# Nanobody replacements against 60S ribosomal protein L22

The target is 60S ribosomal protein L22 from the TACK group.

Target sequence: MVEMKVDASELKGDLIGKLSDFLKDKTGGEVRTEGKTVVVKGEGEALSKKYVRITVKKFLHKQELTETFKVIGDEEALKIKERKLYEEED

Starting nanobody, numbered sequentially along the chain: QLQLVESGGGLVQAGGSMRLSCAASGTILNLYVGWHRQAPGKQRELVAKIGYGNTYYDDSVKGRFTISRDNTKNTVYLQMNSLKVEDTAVYYCAAYRRRNRKDEYWGQGTQVTVSS

Backbone model:
Amino acid sequence: MVEMKVDASELKGDLIGKLSDFLKDKTGGEVRTEGKTVVVKGEGEALSKKYVRITVKKFLHKQELTETFKVIGDEEALKIKERKLYEEED
Amino acid sequence: QLQLVESGGGLVQAGGSMRLSCAASGTILNLYVGWHRQAPGKQRELVAKIGYGNTYYDDSVKGRFTISRDNTKNTVYLQMNSLKVEDTAVYYCAAYRRRNRKDEYWGQGTQVTVSS
């Protein structure tokens, strides 16, 4: 049994719910939300940090938010983080 | 075809407050929205912009102006406090995607006049 945490604290609640549903659909695992963190539990190789990261990136793509957010992480958890905003953006 | 409509402008005394609204005809969730202003005889200048939650402010308005968004109403606000005569301008709302400005949309503008 493998557990991965996705810190979605920079998303608002409706997007956190959509992320949770998307992860549940794509991973087939148990998915719960602890505050603004989405926790995905699954079995062995079907659930890995790499697979969860790719799935979160796919979610952001479907929401047209890949230019707004990036996925960062360490060995313990992933985070969806809003990209910096600059005066001369573009 | 995203349409932007500004409202809330008018005449206000120096030191006063005013809130501008920019209502969009569709979702702005994946867009960056900015407020620009143009005083008579001056170039249009960026005042503030907002992404999903991160903001940027021109130094001339920091601490006095606050940009915010309500994605459920597809509306962006500019709360302007401690207004100065120098803030007098037409204020424009604009929306765009971060990487490219190909989908840039502009409103018609709303006049803000600050009297002494």
């Amino acid at each position: 049994m493998v557990e991965m945490k996705v810190d979605a604290s920079e998303l608002k609640g409706d997007l956190i719910g959509k992320l949770s549903d998307f992860l549940k659909d794509k991973t087939g695992g148990e998915v719960r939300t602890e505050g603004k963190t989405v926790v995905v539990k699954g079995e062995g190789e079907a659930l890995s940090k790499k697979y969860v990261r790719i799935t979160v990136k796919k979610f952001l793509h479907k929401q047209e938010l890949t230019e707004t957010f990036k996925v960062i992480g360490d060995e313990e958890a992933l985070k969806i983080k809003e990209r910096k905003l600059y005066e001369e953006e573009d | 075809q995203l349409q932007l409509v500004e409202s809330g402008g008018g005449l206000v005394q120096a030191g006063g407050s005013m809130r501008l609204s920019c209502a969009a005809s569709g979702t702005i969730l994946n867009l960056y929205v900015g407020w620009h202003r143009q005083a008579p005889g001056k170039q249009r200048e960026l005042v503030a912009k907002i992404g999903y939650g991160n903001t940027y402010y021109d130094d001339s308005v920091k601490g006095r102006f606050t940009i915010s968004r309500d994605n459920t109403k597809n509306t962006v606000y500019l709360q302007m406090n401690s207004l100065k005569v120098e803030d007098t301008a037409v204020y424009y709302c604009a929306a765009y995607r971060r990487r490219n400005r190909k989908d840039e949309y502009w409103g018609q503008g709303t006049q803000v006049t600050v009297s002494s």

All structures here are computational predictions, and each outcome is calculated from the modelled interface rather than measured.

## Trial 1: Y32I, G53S, N54K

With Y32I in CDR1 and G53S and N54K in CDR2, computed binding goes up. I32 rests against target L85, as the tyrosine did. S53 keeps the backbone hydrogen bond to target E82 and adds one through its hydroxyl, a good partner for a carboxylate. K54 trades a hydrogen bond to the target R83 backbone for packing against that residue, while binder R97 gains a salt bridge to target E67. Any of these changes could contribute, and all three replacements enter the parent sequence, the best design so far.

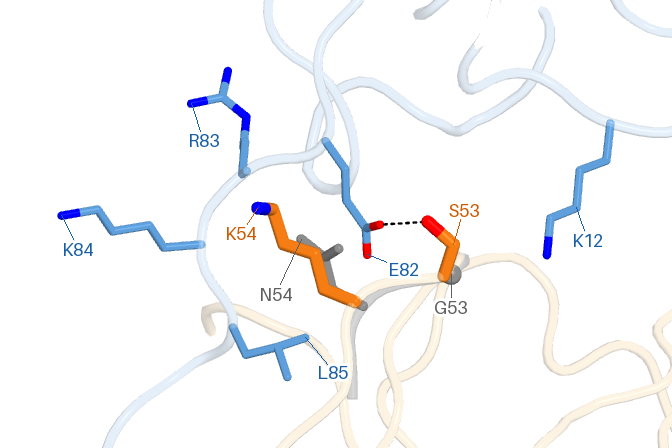
N54K and G53S near target E82, R83 and L85, with old side chains gray, new ones orange and target residues blue. The close-ups each come from a single predicted structure, whose polar contacts are dashed; the text counts only contacts that most of the models share.

## Trial 2: L29N, G51L, K54R

L29N, G51L and K54R leave predicted affinity about the same. N29 keeps leucine's contact with target L65 and adds hydrogen bonds to target Q63 and T68. L51 reaches target T68 and R83. R54 bonds to the backbone of target E82 and R83 but brings its positive charge near target K81. Binder R98 loses contacts with target E67, T68 and E82, so gains and losses may cancel. The parent sequence stays.

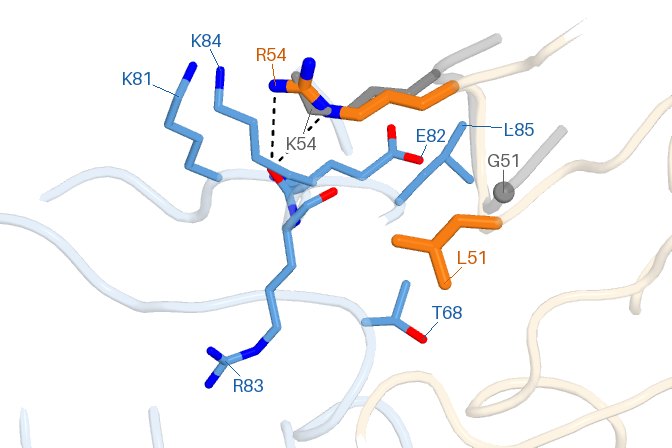
K54R and G51L beside target T68, K81, E82 and R83.

## Trial 3: I32V, K54R

Computed binding holds roughly steady with I32V and K54R. The smaller valine still meets target L85. R54 again bonds to the target backbone while approaching target K81, where repulsion may offset the benefit. Neither replacement is kept.

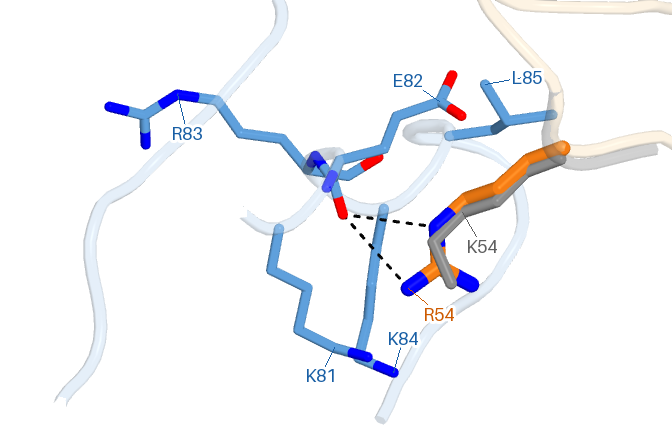
K54R alongside target K81 through L85.

## Trial 4: I32L, Y52K, R97Q

The I32L, Y52K, R97Q variant is expected to be a much weaker binder. It has no reliable placement on the target, so only the old contacts offer clues. Binder Y52 lies among target L11, K12, L15, T68, F69 and E82, a partly hydrophobic site that a flexible, charged lysine probably fills poorly. Glutamine also cannot reproduce the salt bridge from R97 to target E67.

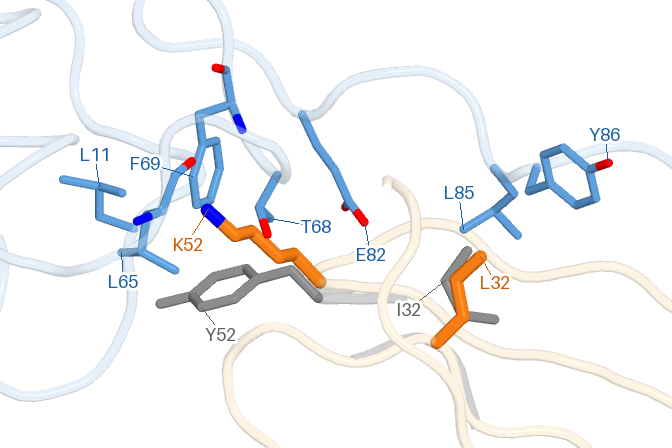
Y52K and I32L laid onto the parent's pose, near target L11, F69, E82 and L85.

## Trial 5: L29N, R99S, E104R

Predicted affinity increases with L29N, R99S and E104R. The N29 amide bonds to the target Q63 backbone, which a leucine side chain cannot do, and neighboring N30 gains bonds to the backbone of target T66 and E67. In CDR3, S99 removes a positive charge near target R83 and bonds to target E67 through both backbone and hydroxyl. R104 makes no lasting contact here, so the other two replacements offer the likelier explanation. All three join the parent sequence.

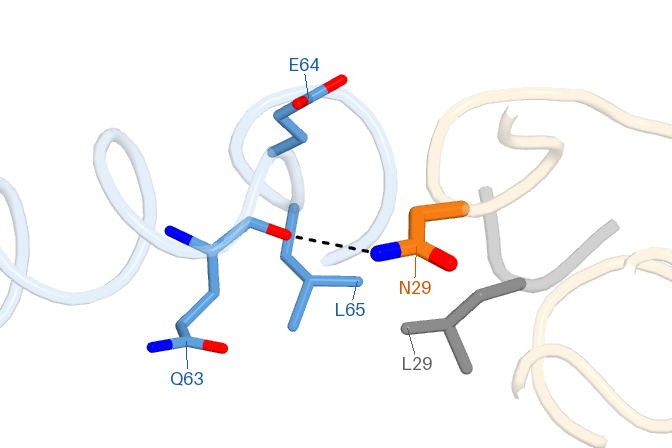
L29N next to target Q63, E64 and L65.

## Trial 6: N29T, K49F, R98Q

Computed binding goes down sharply with N29T, K49F and R98Q. T29 loses asparagine's hold on target Q63, E64 and T68. Binder R98 had linked the backbones of target E67, R83 and K84, whereas the shorter, neutral glutamine only grazes the surface. F49 keeps contact with target L85 and adds target E87, apparently too little to compensate.

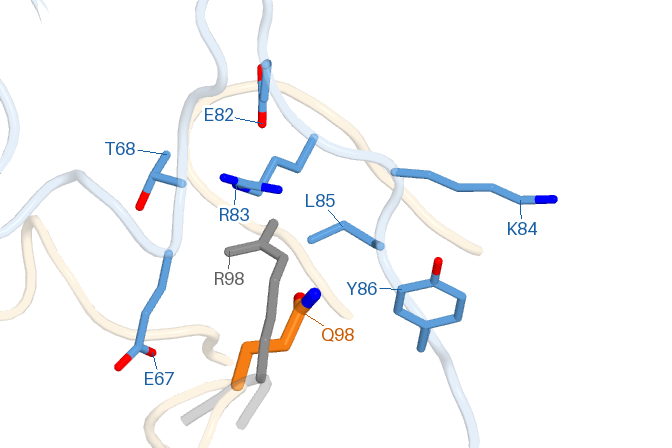
R98Q among target E67, T68, R83 and K84.

## Trial 7: Y52L, K54Y

Y52L and K54Y bring a large decrease in predicted affinity, and no dependable complex emerges. Leucine is hydrophobic but lacks both the ring that lay against target F69 and the hydroxyl that bonded to the target K12 backbone. K54Y also removes a positive charge beside target E82, so either replacement could be responsible.

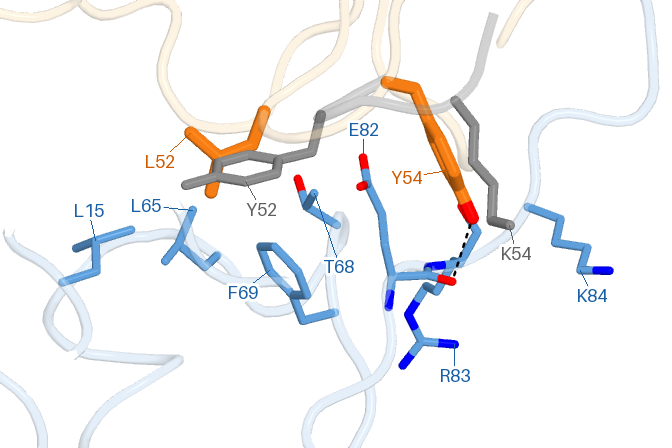
Y52L and K54Y near target L15, F69, E82 and R83.

## Trial 8: N30S, K54N, T55P

With N30S, K54N and T55P, the nanobody is expected to be a far weaker binder. N30 had bonded to the backbone of target E64, T66, E67 and T68. The shorter serine only brushes target E64, and binder N29 loses its bonds too. N54 retains target E82 but loses packing with target L85, while position 55 remains peripheral. The collapse of the CDR1 network seems the main cost.

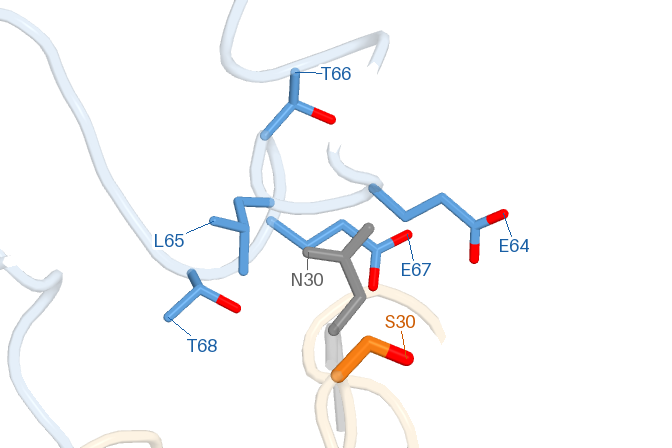
N30S beside the target loop from E64 to T68.

## Trial 9: N29D, I32L, Y56P

Predicted affinity decreases steeply for N29D, I32L and Y56P, leaving the binding geometry uncertain. Aspartate cannot donate asparagine's side-chain hydrogen bond to the target Q63 backbone, and it would put negative charge beside target E64. Proline removes the ring that touched target E87 and may distort CDR2. The effect of L32 at target L85 cannot be separated from these.

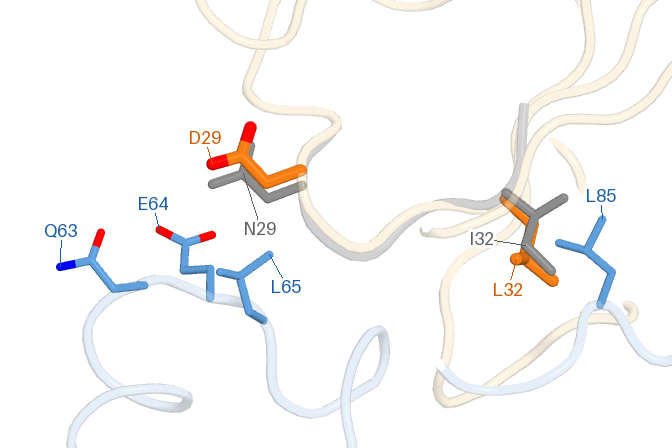
N29D and I32L overlaid on the parent's pose, with target Q63, E64, L65 and L85.

## Trial 10: G51D, K54R, S99R

When G51D, K54R and S99R are combined, computed binding goes down greatly, with no trustworthy bound arrangement. Binder G51 sits close to target E82, which could repel an aspartate. S99R also removes the hydroxyl that bonded to target E67. K54R seems a less likely cause, given its tolerance in trials 2 and 3.

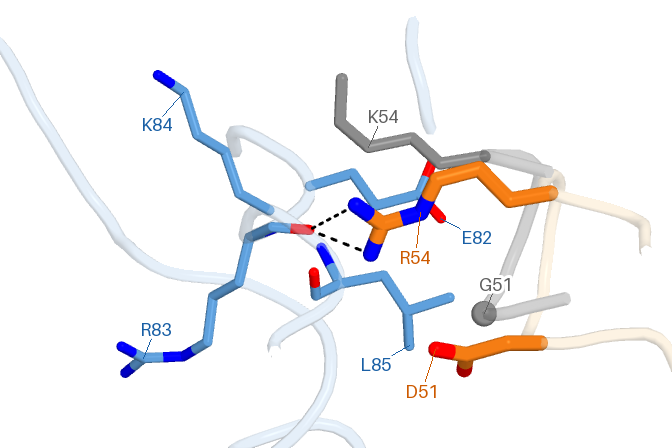
K54R and G51D near target E82 through L85.

## Trial 11: S53L, S99R

S53L with S99R is expected to give a weaker binder. L53 reaches target E10 and keeps its backbone bond to target E82, but the hydroxyl bond is gone. R99 hardly engages target E67, and binder N29 and N30 lose contacts as well. Small hydroxyl groups appear to suit target E67 and E82 better than these longer side chains.

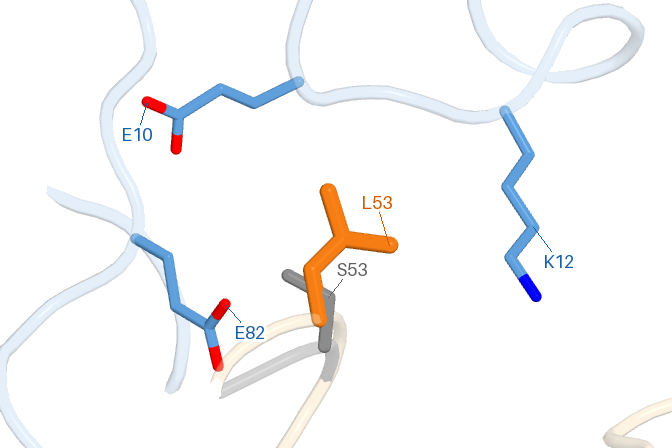
S53L with target E10, K12 and E82.

## Trial 12: G51L, S53D, K54S

Predicted affinity decreases greatly with G51L, S53D and K54S. L51 settles against target T68, E82 and R83, D53 forms a salt bridge with target K12, and S54 bonds to target E82. Against this, the S53 hydroxyl bond disappears, and binder N30 and R98 lose bonds to the target backbone. A more negative CDR2 beside target E82 may be unfavorable, but the contacts do not explain so large a drop.

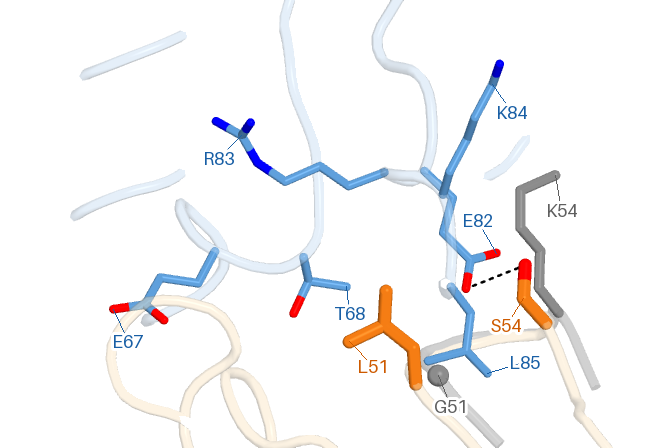
K54S and G51L beside target T68, E82, R83 and L85.

## Trial 13: K54R, S99R

Computed binding goes down with K54R and S99R. R54 behaves much as in trial 3. R99 leans on target E67 without serine's hydrogen bonds, and binder N29 disengages, suggesting that S99R is the costlier change. Trial 10 differs only by adding G51D and fares much worse, which marks that aspartate as harmful in this background.

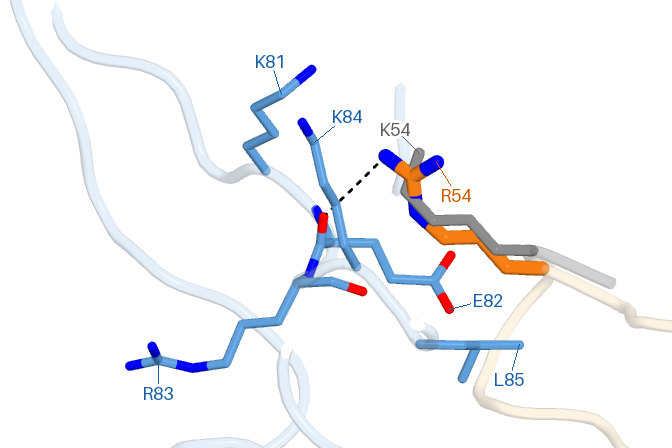
K54R next to target K81, E82, R83 and L85.

## Trial 14: T27I, L31Y

The CDR1 pair T27I and L31Y is expected to make a stronger binder. Where threonine only skimmed target E64, the larger isoleucine lies against it, plausibly using the nonpolar part of the glutamate. Neither leucine nor tyrosine at position 31 holds a steady contact, though an indirect effect on loop shape is possible. Both replacements pass into the parent sequence.

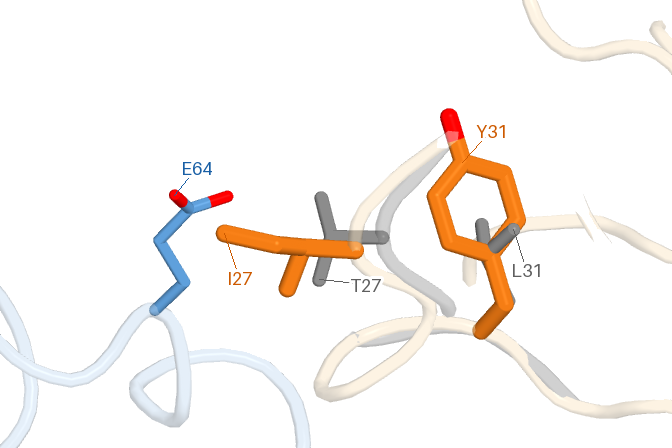
T27I and L31Y with target E64.

## Trial 15: Y56F, R98I, R101G

For Y56F, R98I and R101G, computed binding goes down steeply, and the nanobody cannot be placed with confidence. Binder Y56 and R101 make only glancing contacts in the parent sequence. R98I is therefore the likeliest cause, since a hydrocarbon side chain cannot replace arginine's bonds to the backbone of target E67, R83 and K84.

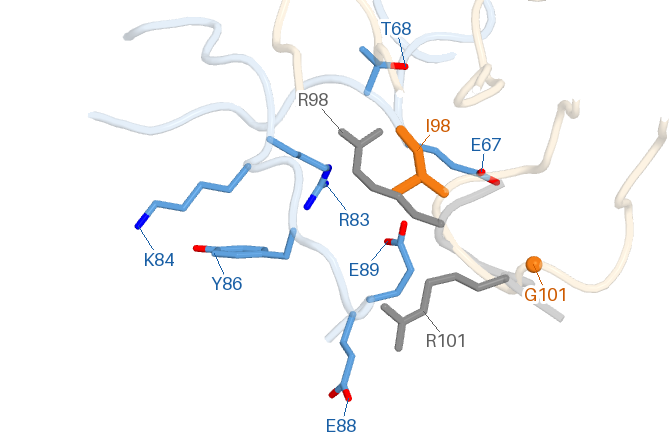
R98I and R101G near target E67, R83, K84 and E88.

## Trial 16: T55F, R97Y

Predicted affinity decreases with T55F and R97Y. Despite its size, F55 remains at the fringe of target L85. Y97 still lies against target E67 but has no charge for the salt bridge. That loss probably outweighs a new salt bridge between binder R98 and target E82.

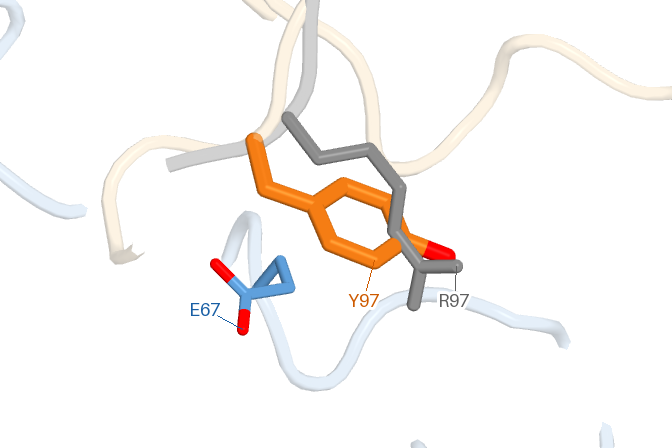
R97Y beside target E67.

## Trial 17: K49N, Y52L, S53R

A much weaker binder is expected from K49N, Y52L and S53R, and its orientation is unresolved. Asparagine may be too short to copy lysine's contacts with target L85, Y86 and D90. The variant also gives up the Y52 ring, as in trial 7, and the S53 hydroxyl that bonds to target E82.

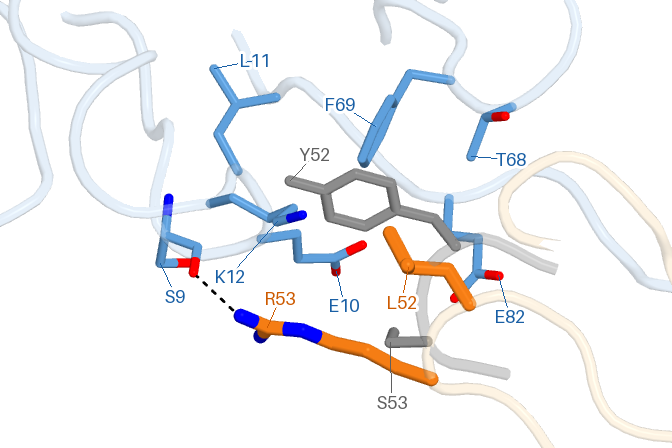
Y52L and S53R among target L11, K12, F69 and E82.

## Trial 18: I50L, G51I, S53R

With I50L, G51I and S53R, predicted affinity decreases sharply and no convincing complex forms. Binder I50 and G51 have little target contact to lose, but a branched residue in place of glycine may strain CDR2. Size alone is an incomplete explanation, since trial 2 accommodates L51. Arginine at 53 also sacrifices the hydroxyl bond to target E82.

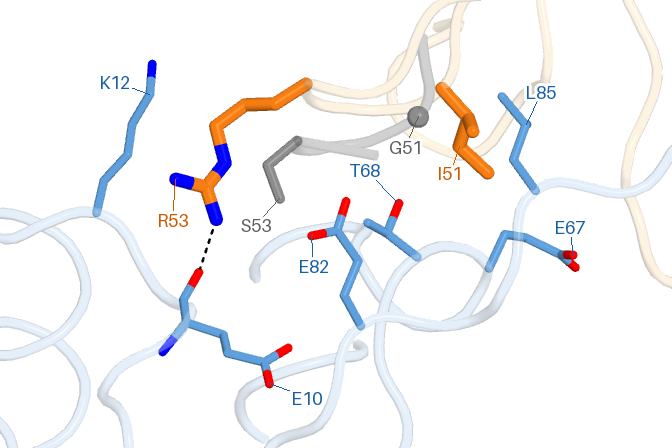
S53R and G51I near target E10, K12, T68 and E82.

## Trial 19: N30F, Y52F, R98K

Computed binding goes down by a wide margin with N30F, Y52F and R98K. F30 touches target L65 but loses all of asparagine's hydrogen bonds, and binder I27 and N29 lose contacts too. F52 preserves most of the aromatic packing without the bond to the target K12 backbone. K98 still bonds to the backbone of target K84, but no longer to that of target E67 or R83. Retaining a ring or a charge appears insufficient when these hydrogen bonds go.

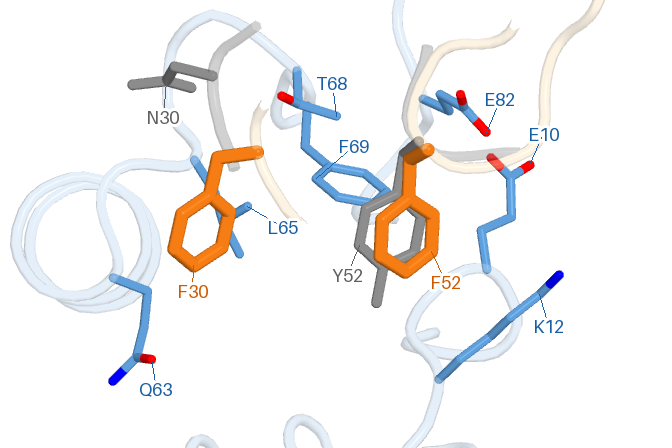
Y52F and N30F with target K12, L65, T68 and F69.

## The resulting design

The best design overall comes from trial 14 and carries T27I, L29N, L31Y, Y32I, G53S, N54K, R99S and E104R. It is expected to be a far stronger binder than the starting nanobody, and its interface is predicted with confidence.

Final sequence: QLQLVESGGGLVQAGGSMRLSCAASGIINNYIVGWHRQAPGKQRELVAKIGYSKTYYDDSVKGRFTISRDNTKNTVYLQMNSLKVEDTAVYYCAAYRRSNRKDRYWGQGTQVTVSS

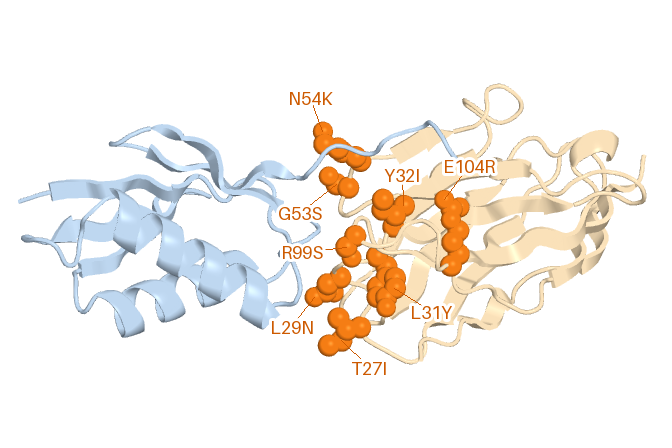
The whole final complex, with the target pale blue, the binder pale orange and side chains that differ from the start as orange spheres.

## What this target wants from a binder

Along target Q63 to T68, the predictions favor side chains that hydrogen-bond to the backbone, supplied by binder N29 and N30, with I27 packing alongside. In CDR3, they favor arginine at 98 to link target E67 with R83 and K84. A positive charge at 97 and a small hydroxyl at 99 complete the hold on target E67.

In CDR2, the predictions favor tyrosine at 52, whose ring meets target L11 and F69 while its hydroxyl bonds to the target K12 backbone. Target E82 takes backbone bonds from binder positions 52 to 54 and suits serine at 53 and lysine at 54, where arginine can be tolerated. Isoleucine or valine at binder position 32 covers target L85. In the final model, binder L46, K49, Y96 and R104 also engage target D90.

Because replacements come in groups, most individual preferences remain inferences. The predictions argue against acidic residues at binder positions 29, 51 and 53, near target glutamates, and against bulky residues at 53 and 99. Above all, they favor keeping binder N30, Y52 and R98, since every variant that replaces one of them shows a large decrease in predicted affinity.